# Sequential Substitutions in a Nanobody against a Chlorellaceae Lon Proteolytic Domain-Containing Protein

Target, Lon proteolytic domain-containing protein (Chlorellaceae), numbered sequentially: MPAGGVPKDGPSAGVTLAVALVSLFTGRCVRADTALTGELTLRGLVLPVGGVKEKVLAAKAAGMRQVILPSRNLKDVEMELTEEEKMGIILTPAERLDQVLRAAFDPPIGLIPAEVGYPVARL

Starting nanobody, also numbered sequentially: QVQLQESGGGLVQAGGSLRLSCAASGRTFSNYSMGWFRQAPGKEREFVAAISWSGGRTYDADSVKGRFAISRDNAKNTVYLQMNSLKPEDTAVYYCAAARRNILGLNTRFYKYWGQGTQVTVSS

Backbone model:
């Protein structure tokens, strides 16, 4: 996939990978009913992705009750999915990593400035 | 299609508690996810808390976590914000807002209907 330029934040990992790393380092599991999509910049901004309709439908088919998605993709879901296709699924739009972490873990992972740094989560 | 009316604001000493209520009228309340937002003078309206249409999922802003709790009573068409351990920084106009049932938004732009707000003032 070609990069669309040189953003100040640089290339990013997907939201799913970032959350998996947080899960590994904290020892906490992502909510079992939650699917995630999106790209993250190095500064923790959530960027839109393609194929979000298919990802929401796949999550619903897998029995998920929540999809955390880029806020900029919400219009794609609203335009492309029927009310029946959205039935029973919570769409949690996110713009920043802290919003993703708040929605992905129960209880939420807090972002607390540490004397030694600013971890994405309480590593 | 839904009208929202906040109540319960007022003046309170630091460390005190208030419970805000937001009564909804019009279309079926259970069709909406609900949120509380606040706006201090000279600042942008900011997210405080949100609750899904069924009440089964809630989110809180970091600034109020552990101190504020959102809840809803669908039989009474009302959403609540319990505010404990209040600080002067919590002084603001508090707004109730409603979004489509599937959207549990953490940002003002996802909320379609808004109340007129209720003032909360926390004195030191």
């Amino acid at each position: 996939m070609p990069a669309g330029g040189v953003p100040k934040d640089g290339p990013s990992a997907g939201v799913t990978l970032a959350v998996a790393l947080v899960s590994l380092f904290t020892g906490r599991c992502v909510r079992a009913d939650t699917a995630l999509t999106g790209e993250l910049t190095l500064r923790g901004l959530v960027l839109p992705v393609g194929g979000v309709k298919e990802k929401v439908l796949a999550a619903k088919a897998a029995g998920m009750r929540q999809v955390i998605l880029p806020s900029r993709n919400l219009k794609d879901v609203e335009m492309e999915l029927t009310e029946e296709e959205k039935m029973g699924i919570i769409l949690t739009p996110a713009e920043r990593l802290d919003q993703v972490l708040r929605a992905a873990f129960d209880p939420p992972i807090g972002l607390i400035p540490a004397e030694v740094g600013y971890p994405v989560a309480r590593l | 299609q839904v009208q929202l009316q906040e109540s319960g604001g007022g003046l309170v000493q630091a460390g005190g508690s208030l419970r805000l209520s937001c009564a909804a009228s019009g279309r079926t309340f259970s069709n909406y996810s609900m949120g509380w937002f606040r706006q201090a003078p000279g600042k942008e309206r900011e997210f405080v808390a949100a609750i899904s249409w069924s009440g089964g999922r809630t989110y809180d802003a970091d600034s109020v976590k552990g101190r504020f709790a959102i809840s809803r009573d669908n039989a009474k068409n009302t959403v609540y914000l319990q505010m404990n351990s209040l600080k002067p920084e919590d002084t603001a106009v508090y707004y109730c807002a409603a979004a489509r049932r599937n959207i549990l938004g953490l940002n003002t732009r996802f909320y379609k209907y808004w109340g007129q707000g209720t003032q909360v003032t926390v004195s030191s």

All structures and outcomes below are computed rather than measured, and real binding could differ from what the models predict.

## 1. R100H + I103F

The candidate carrying R100H + I103F, both in CDR3, was a much poorer predicted binder than the starting design, which remained the running best. In that design, binder Arg100 formed a salt bridge with target Glu78 and sat near the like-charged Lys86, while binder Ile103 packed against target Leu74 and Pro93. The altered complex could not be modelled reliably, so its contacts cannot be described. Phenylalanine's larger size may have suited the Ile103 site poorly, but the two substitutions were not separated.

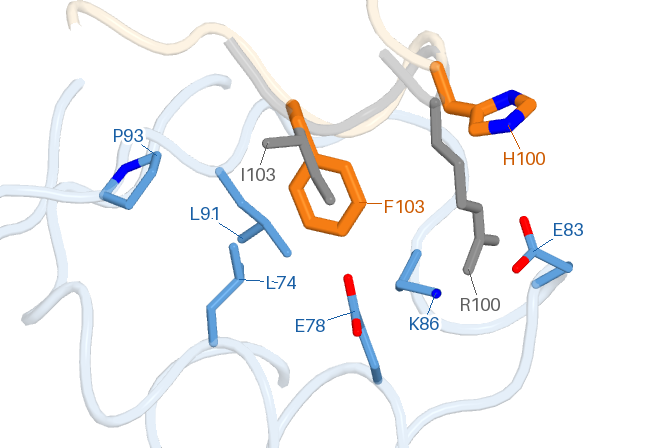
Close-up of R100H + I103F, with the old side chains in gray, the new ones in orange and target residues, including Glu78, Leu74 and Pro93, in blue. These views use one predicted model apiece and draw its polar contacts as dashes; the text follows the consensus of the predictions, so the two can differ.

## 2. F110M

F110M, in CDR3, was predicted to leave affinity about unchanged, and the running best was retained. Binder Phe110 had lain against target Ser71, Leu74 and Pro93; Met110 kept the contacts with Leu74 and Pro93 but not Ser71. Elsewhere, the salt bridge between binder Arg100 and target Glu78 disappeared. Methionine is also hydrophobic, which may explain why the exchange was tolerated here.

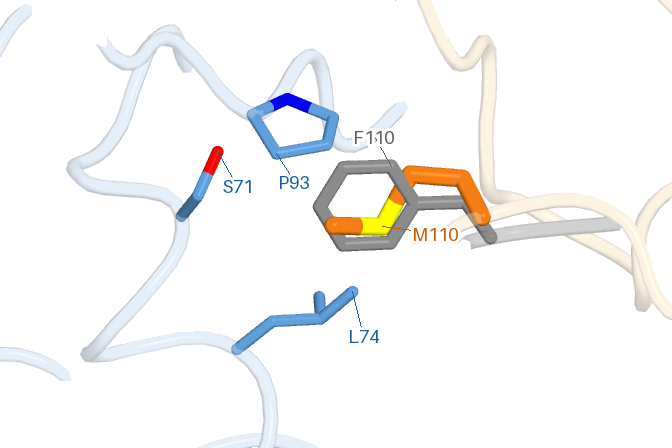
Close-up of F110M beside target residues Ser71, Leu74 and Pro93.

## 3. G105P

G105P, in CDR3, was favored by the calculation and became the running best. The residue itself had only a marginal contact with target Pro93, both as glycine and as proline. The recorded gain lay next door, where binder Leu106 now packed against target Thr92. Proline is more rigid than glycine and may have helped to hold the loop in place, although the contacts do not establish this.

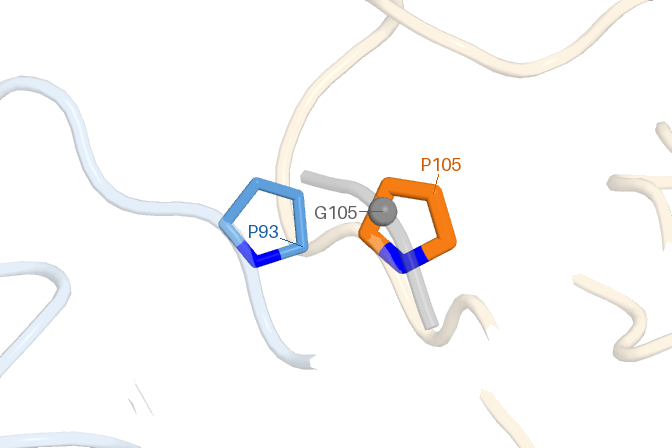
Close-up of G105P near target residue Pro93.

## 4. N102R

With N102R, in CDR3, the candidate was inferior by the score, so the G105P design stayed as the running best. The side chain of binder Asn102 had hydrogen-bonded to the backbone of target Lys86 and Ile89. Arg102 kept the bond to Lys86, lost the one to Ile89, and added a salt bridge with target Glu83. The backbone pairing with target Leu91 persisted, and binder Phe47 gained a contact with target Arg102. The new salt bridge evidently did not compensate in the prediction; arginine's greater size and its positive charge beside Lys86 may have counted against it.

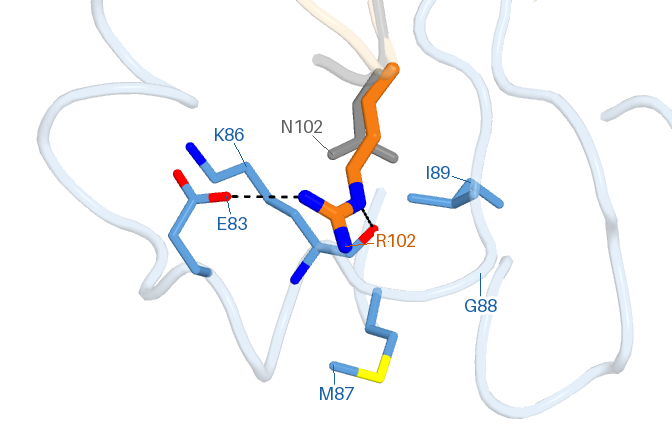
Close-up of N102R with target residues Glu83, Lys86 and Ile89 among those drawn.

## 5. Y59N + L104G

The pair Y59N + L104G, one substitution in CDR2 and one in CDR3, was strongly disfavored by the calculation and was not carried forward. Binder Tyr59 had hydrogen-bonded to target Gln66 and to the backbone of Ala103, against which it also packed; Asn59 retained only slight contacts with Arg102, Ala103 and Pro108. Binder Leu104 had covered target Ile90, a contact that Gly104 lost while keeping its backbone pairing with Leu91. New contacts made by binder Phe47, Gly56 and Arg57 did not rescue the prediction. Loss of side-chain bulk is a likely contributor, but the share of each substitution is unknown.

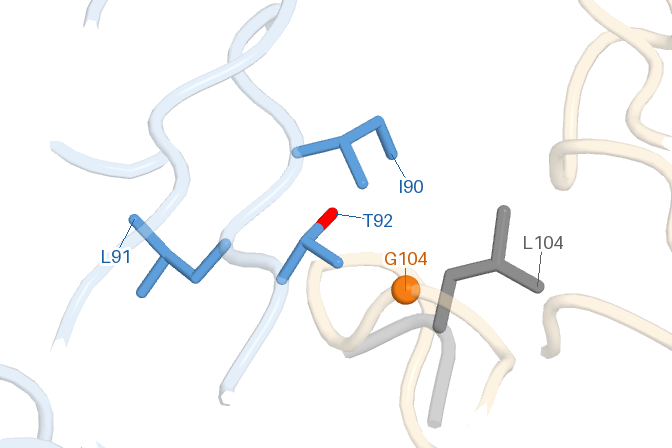
Close-up of the L104G substitution beside target residues Ile90, Leu91 and Thr92.

## 6. F110Y

F110Y was expected to reduce affinity, and the running best did not change. Binder Tyr110 still packed against target Leu74 and Pro93, and it gained a hydrogen bond to the backbone of Ser71. The additional bond did not bring a better prediction, perhaps because the hydroxyl group adds polarity at a largely hydrophobic contact.

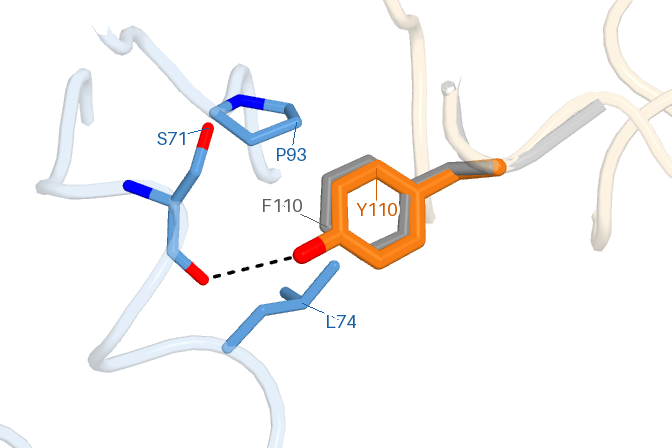
Close-up of F110Y beside target residues Ser71, Leu74 and Pro93.

## 7. F110M

F110M, now tested alongside Pro105, was a poorer predicted binder than the running best, which was kept. Binder Met110 touched only target Leu74, giving up the contacts that Phe110 made with Ser71 and Pro93. Binder Arg109 gained packing against target Glu95. The narrower contact offers a plausible reason for the decline, and the result shows that the same substitution can score differently in a different background.

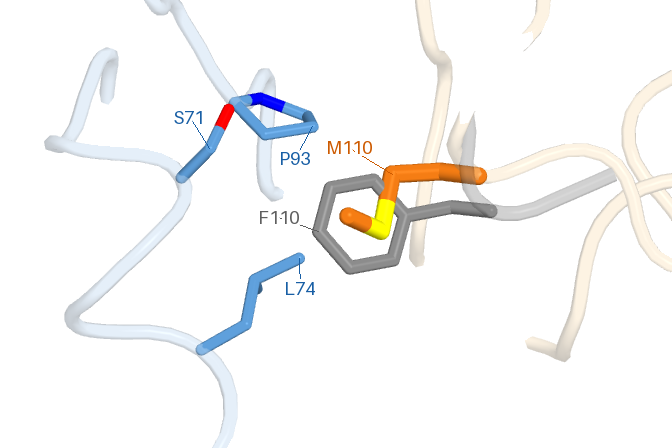
Close-up of F110M, modelled with Pro105 present, beside target residues Ser71, Leu74 and Pro93.

## 8. R109E

R109E, in CDR3, scored about level with the running best and was not adopted. Binder Arg109 had formed a salt bridge with target Glu95; Glu109 instead placed a like charge near it. Binder Arg57 gained a contact with target Gln66. A charge reversal would ordinarily be expected to hurt, so this salt bridge appears to contribute little to the prediction.

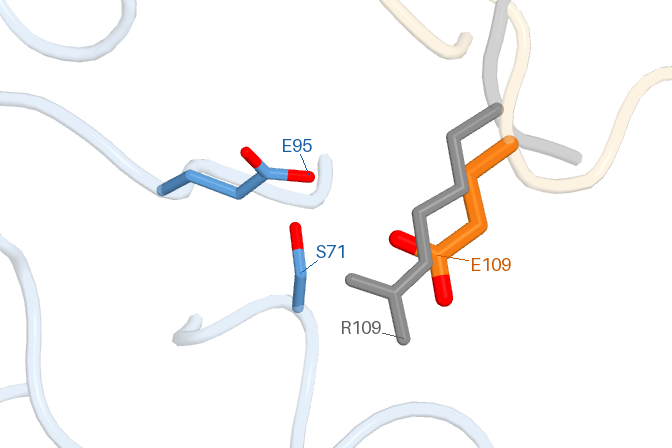
Close-up of R109E beside target residues Ser71 and Glu95.

## 9. L106M

L106M, in CDR3, was superior by the score and became the running best, joining G105P. Binder Leu106 had packed against target Thr92 and Arg102, whereas Met106 packed against Gln99 and Arg102. Around it, binder Tyr59 gained a hydrogen bond and packing with Thr92, and binder Arg57 touched Gln66. Methionine's longer, flexible hydrophobic side chain may fit this site better while leaving Thr92 to Tyr59.

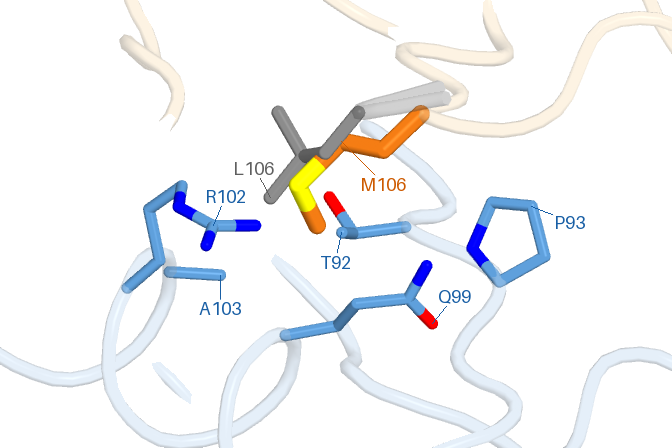
Close-up of L106M with target residues Thr92, Gln99 and Arg102 among those drawn.

## 10. R100Q

R100Q brought no appreciable change in predicted affinity, and the running best stood. Binder Arg100 had formed salt bridges with target Glu78 and Glu83 while lying near the like-charged Lys86. Gln100 kept only a hydrogen bond to Glu78, and binder Ile103 lost its contact with that same glutamate. Removing the positive charge ended both salt bridges but also the proximity of like charges at Lys86, and these effects may roughly have offset each other.

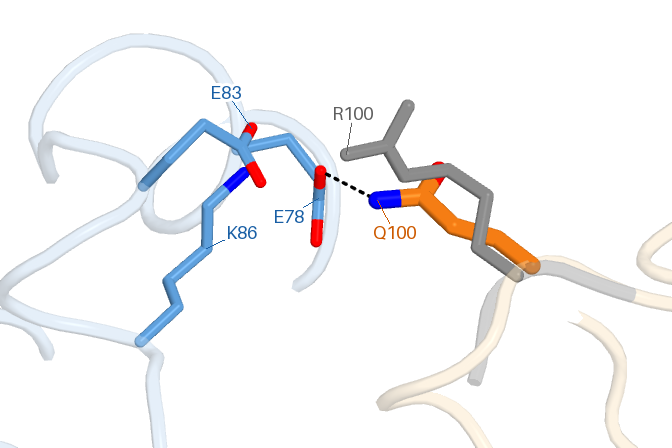
Close-up of R100Q beside target residues Glu78, Glu83 and Lys86.

## 11. N102I

N102I was a far poorer predicted binder, and the running best was unchanged. Binder Ile102 packed against target Lys86, Ile89 and Leu91 and kept the backbone pairing with Leu91, but it could not replace the side-chain hydrogen bonds from Asn102 to the backbone of Lys86 and Ile89. Binder Arg100 also lost its salt bridges with Glu78 and Glu83. Since R100Q lost those salt bridges at little predicted cost, the missing polar group at position 102 is the more likely problem.

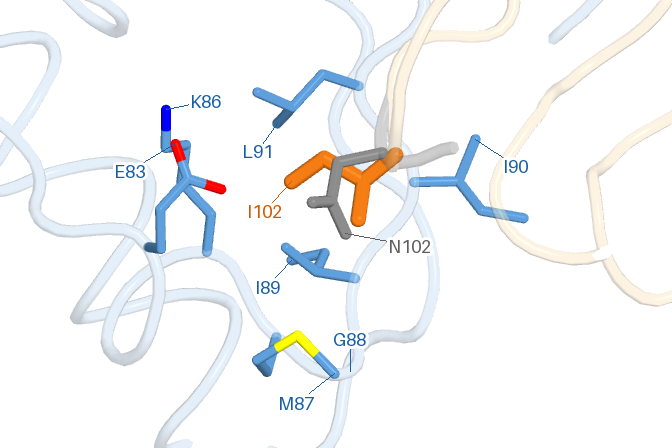
Close-up of N102I with target residues Lys86, Ile89 and Leu91 among those drawn.

## 12. I103V + N107E

The CDR3 pair I103V + N107E was expected to enhance affinity and became the running best, adding to G105P and L106M. Binder Val103 kept its packing against target Leu74 and Pro93 but lost contact with Glu78. Binder Asn107 had hydrogen-bonded to Glu95 and Gln99; Glu107 bonded to Ser71 instead and lay against Glu95 despite the like charge. Binder Arg100 no longer bridged to Glu83. Valine's smaller size and the new bond to Ser71 are both possible contributors, and neither can be credited alone.

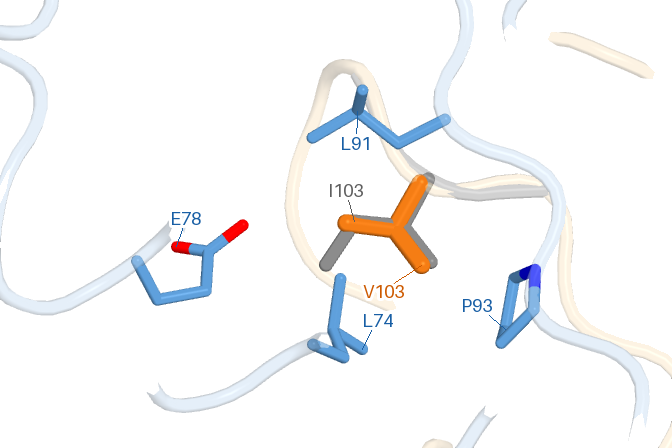
Close-up of the I103V substitution with target residues Leu74, Glu78 and Pro93 among those drawn.

## 13. E107R + F110H

E107R + F110H was much inferior by the score and was set aside. Binder Arg107 exchanged the hydrogen bond to target Ser71 for a salt bridge with Glu95. Binder His110 hydrogen-bonded to Ser71 and still packed against Leu74 and Pro93, while Arg109 also gained a bond to Ser71. Binder Tyr59 lost its packing against Arg102. Histidine is more polar than phenylalanine, which may suit the hydrophobic contact less well, but the pair cannot be untangled.

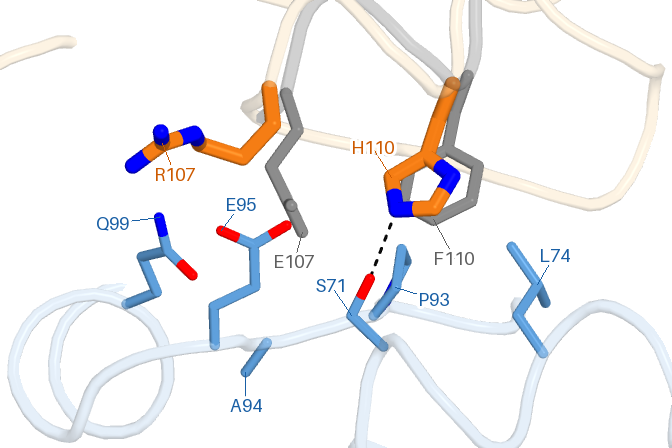
Close-up of E107R + F110H with target residues Ser71, Leu74, Pro93 and Glu95 among those drawn.

## 14. S54N

S54N, in CDR2, was neither favored nor disfavored to any notable degree, and the running best was kept. Neither binder Ser54 nor Asn54 held a steady contact with the target, which is consistent with the neutral prediction.

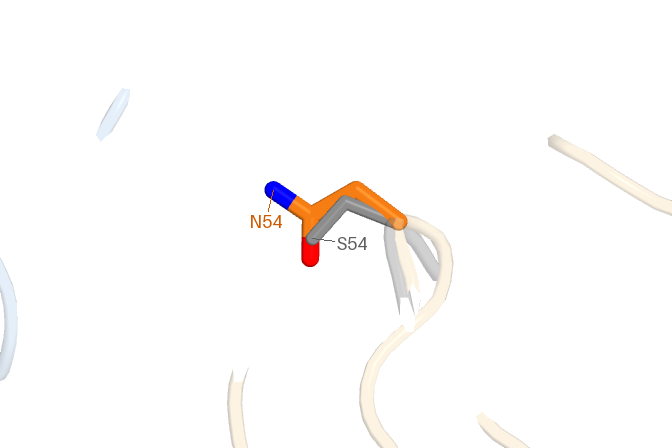
Close-up of S54N, with no target residue close enough to be drawn.

## 15. R109K

R109K gave a predicted affinity about equal to that of the running best, which was retained. Binder Lys109 preserved the salt bridge that Arg109 made with target Glu95. The shared positive charge fits this result, although the similar outcome for R109E suggests that charge here matters little to the prediction.

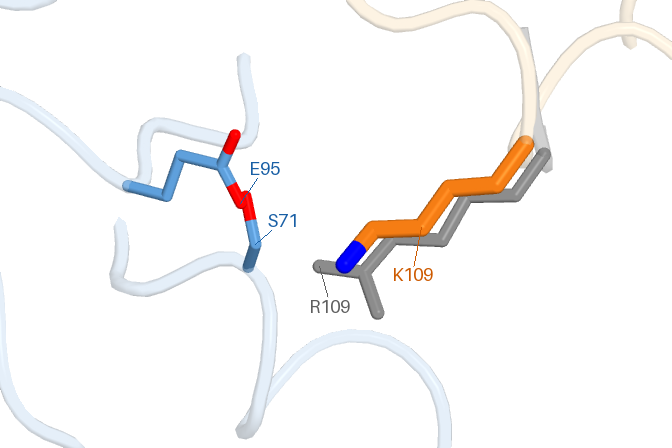
Close-up of R109K beside target residues Ser71 and Glu95.

## Final design

The overall best was the candidate that introduced I103V + N107E, which also carried G105P and L106M. It was a far better predicted binder than the starting design, and its interface was modelled with confidence.

Final nanobody: QVQLQESGGGLVQAGGSLRLSCAASGRTFSNYSMGWFRQAPGKEREFVAAISWSGGRTYDADSVKGRFAISRDNAKNTVYLQMNSLKPEDTAVYYCAAARRNVLPMETRFYKYWGQGTQVTVSS

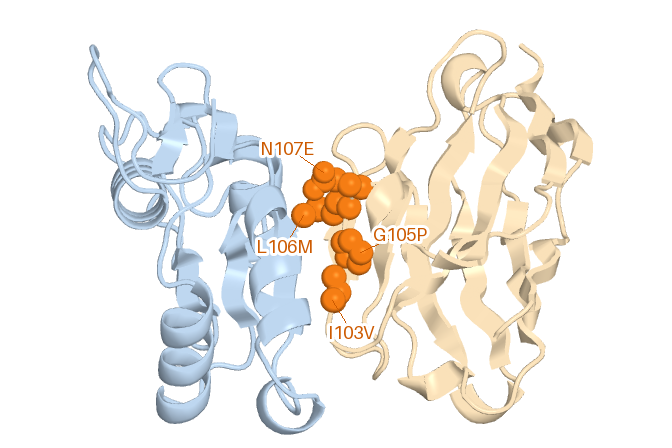
The whole final complex, with the target in pale blue, the binder in pale orange and the side chains that differ from the start as orange spheres.

## What this target wants from a binder

The predictions favor a CDR3 that combines hydrophobic packing with one well-placed polar residue. Position 102 calls for asparagine, whose side chain bonds to the backbone of target Lys86 and Ile89; arginine and, more severely, isoleucine were disfavored. Position 110 favors phenylalanine against Leu74 and Pro93. Tyrosine scored worse, methionine ranged from neutral to worse, and histidine appeared only in a failing pair.

At position 103, a modest aliphatic side chain, isoleucine or valine, is the safer choice, while phenylalanine is doubtful because it was tested only with R100H. Methionine at 106 and proline at 105 were each favored singly. Glutamate at 107 arrived with I103V, so its own value remains open. Tyr59 and Leu104 are best kept, since losing both together was strongly disfavored, though their separate weights are unknown.

Salt bridges deserve less trust than their appearance suggests. Those at positions 100 and 109 could be lost with little predicted change, and a new one at 102 did not offset poorer side-chain bonding. The predictions therefore advise against trading hydrophobic packing or the Asn102 bonds for additional charge.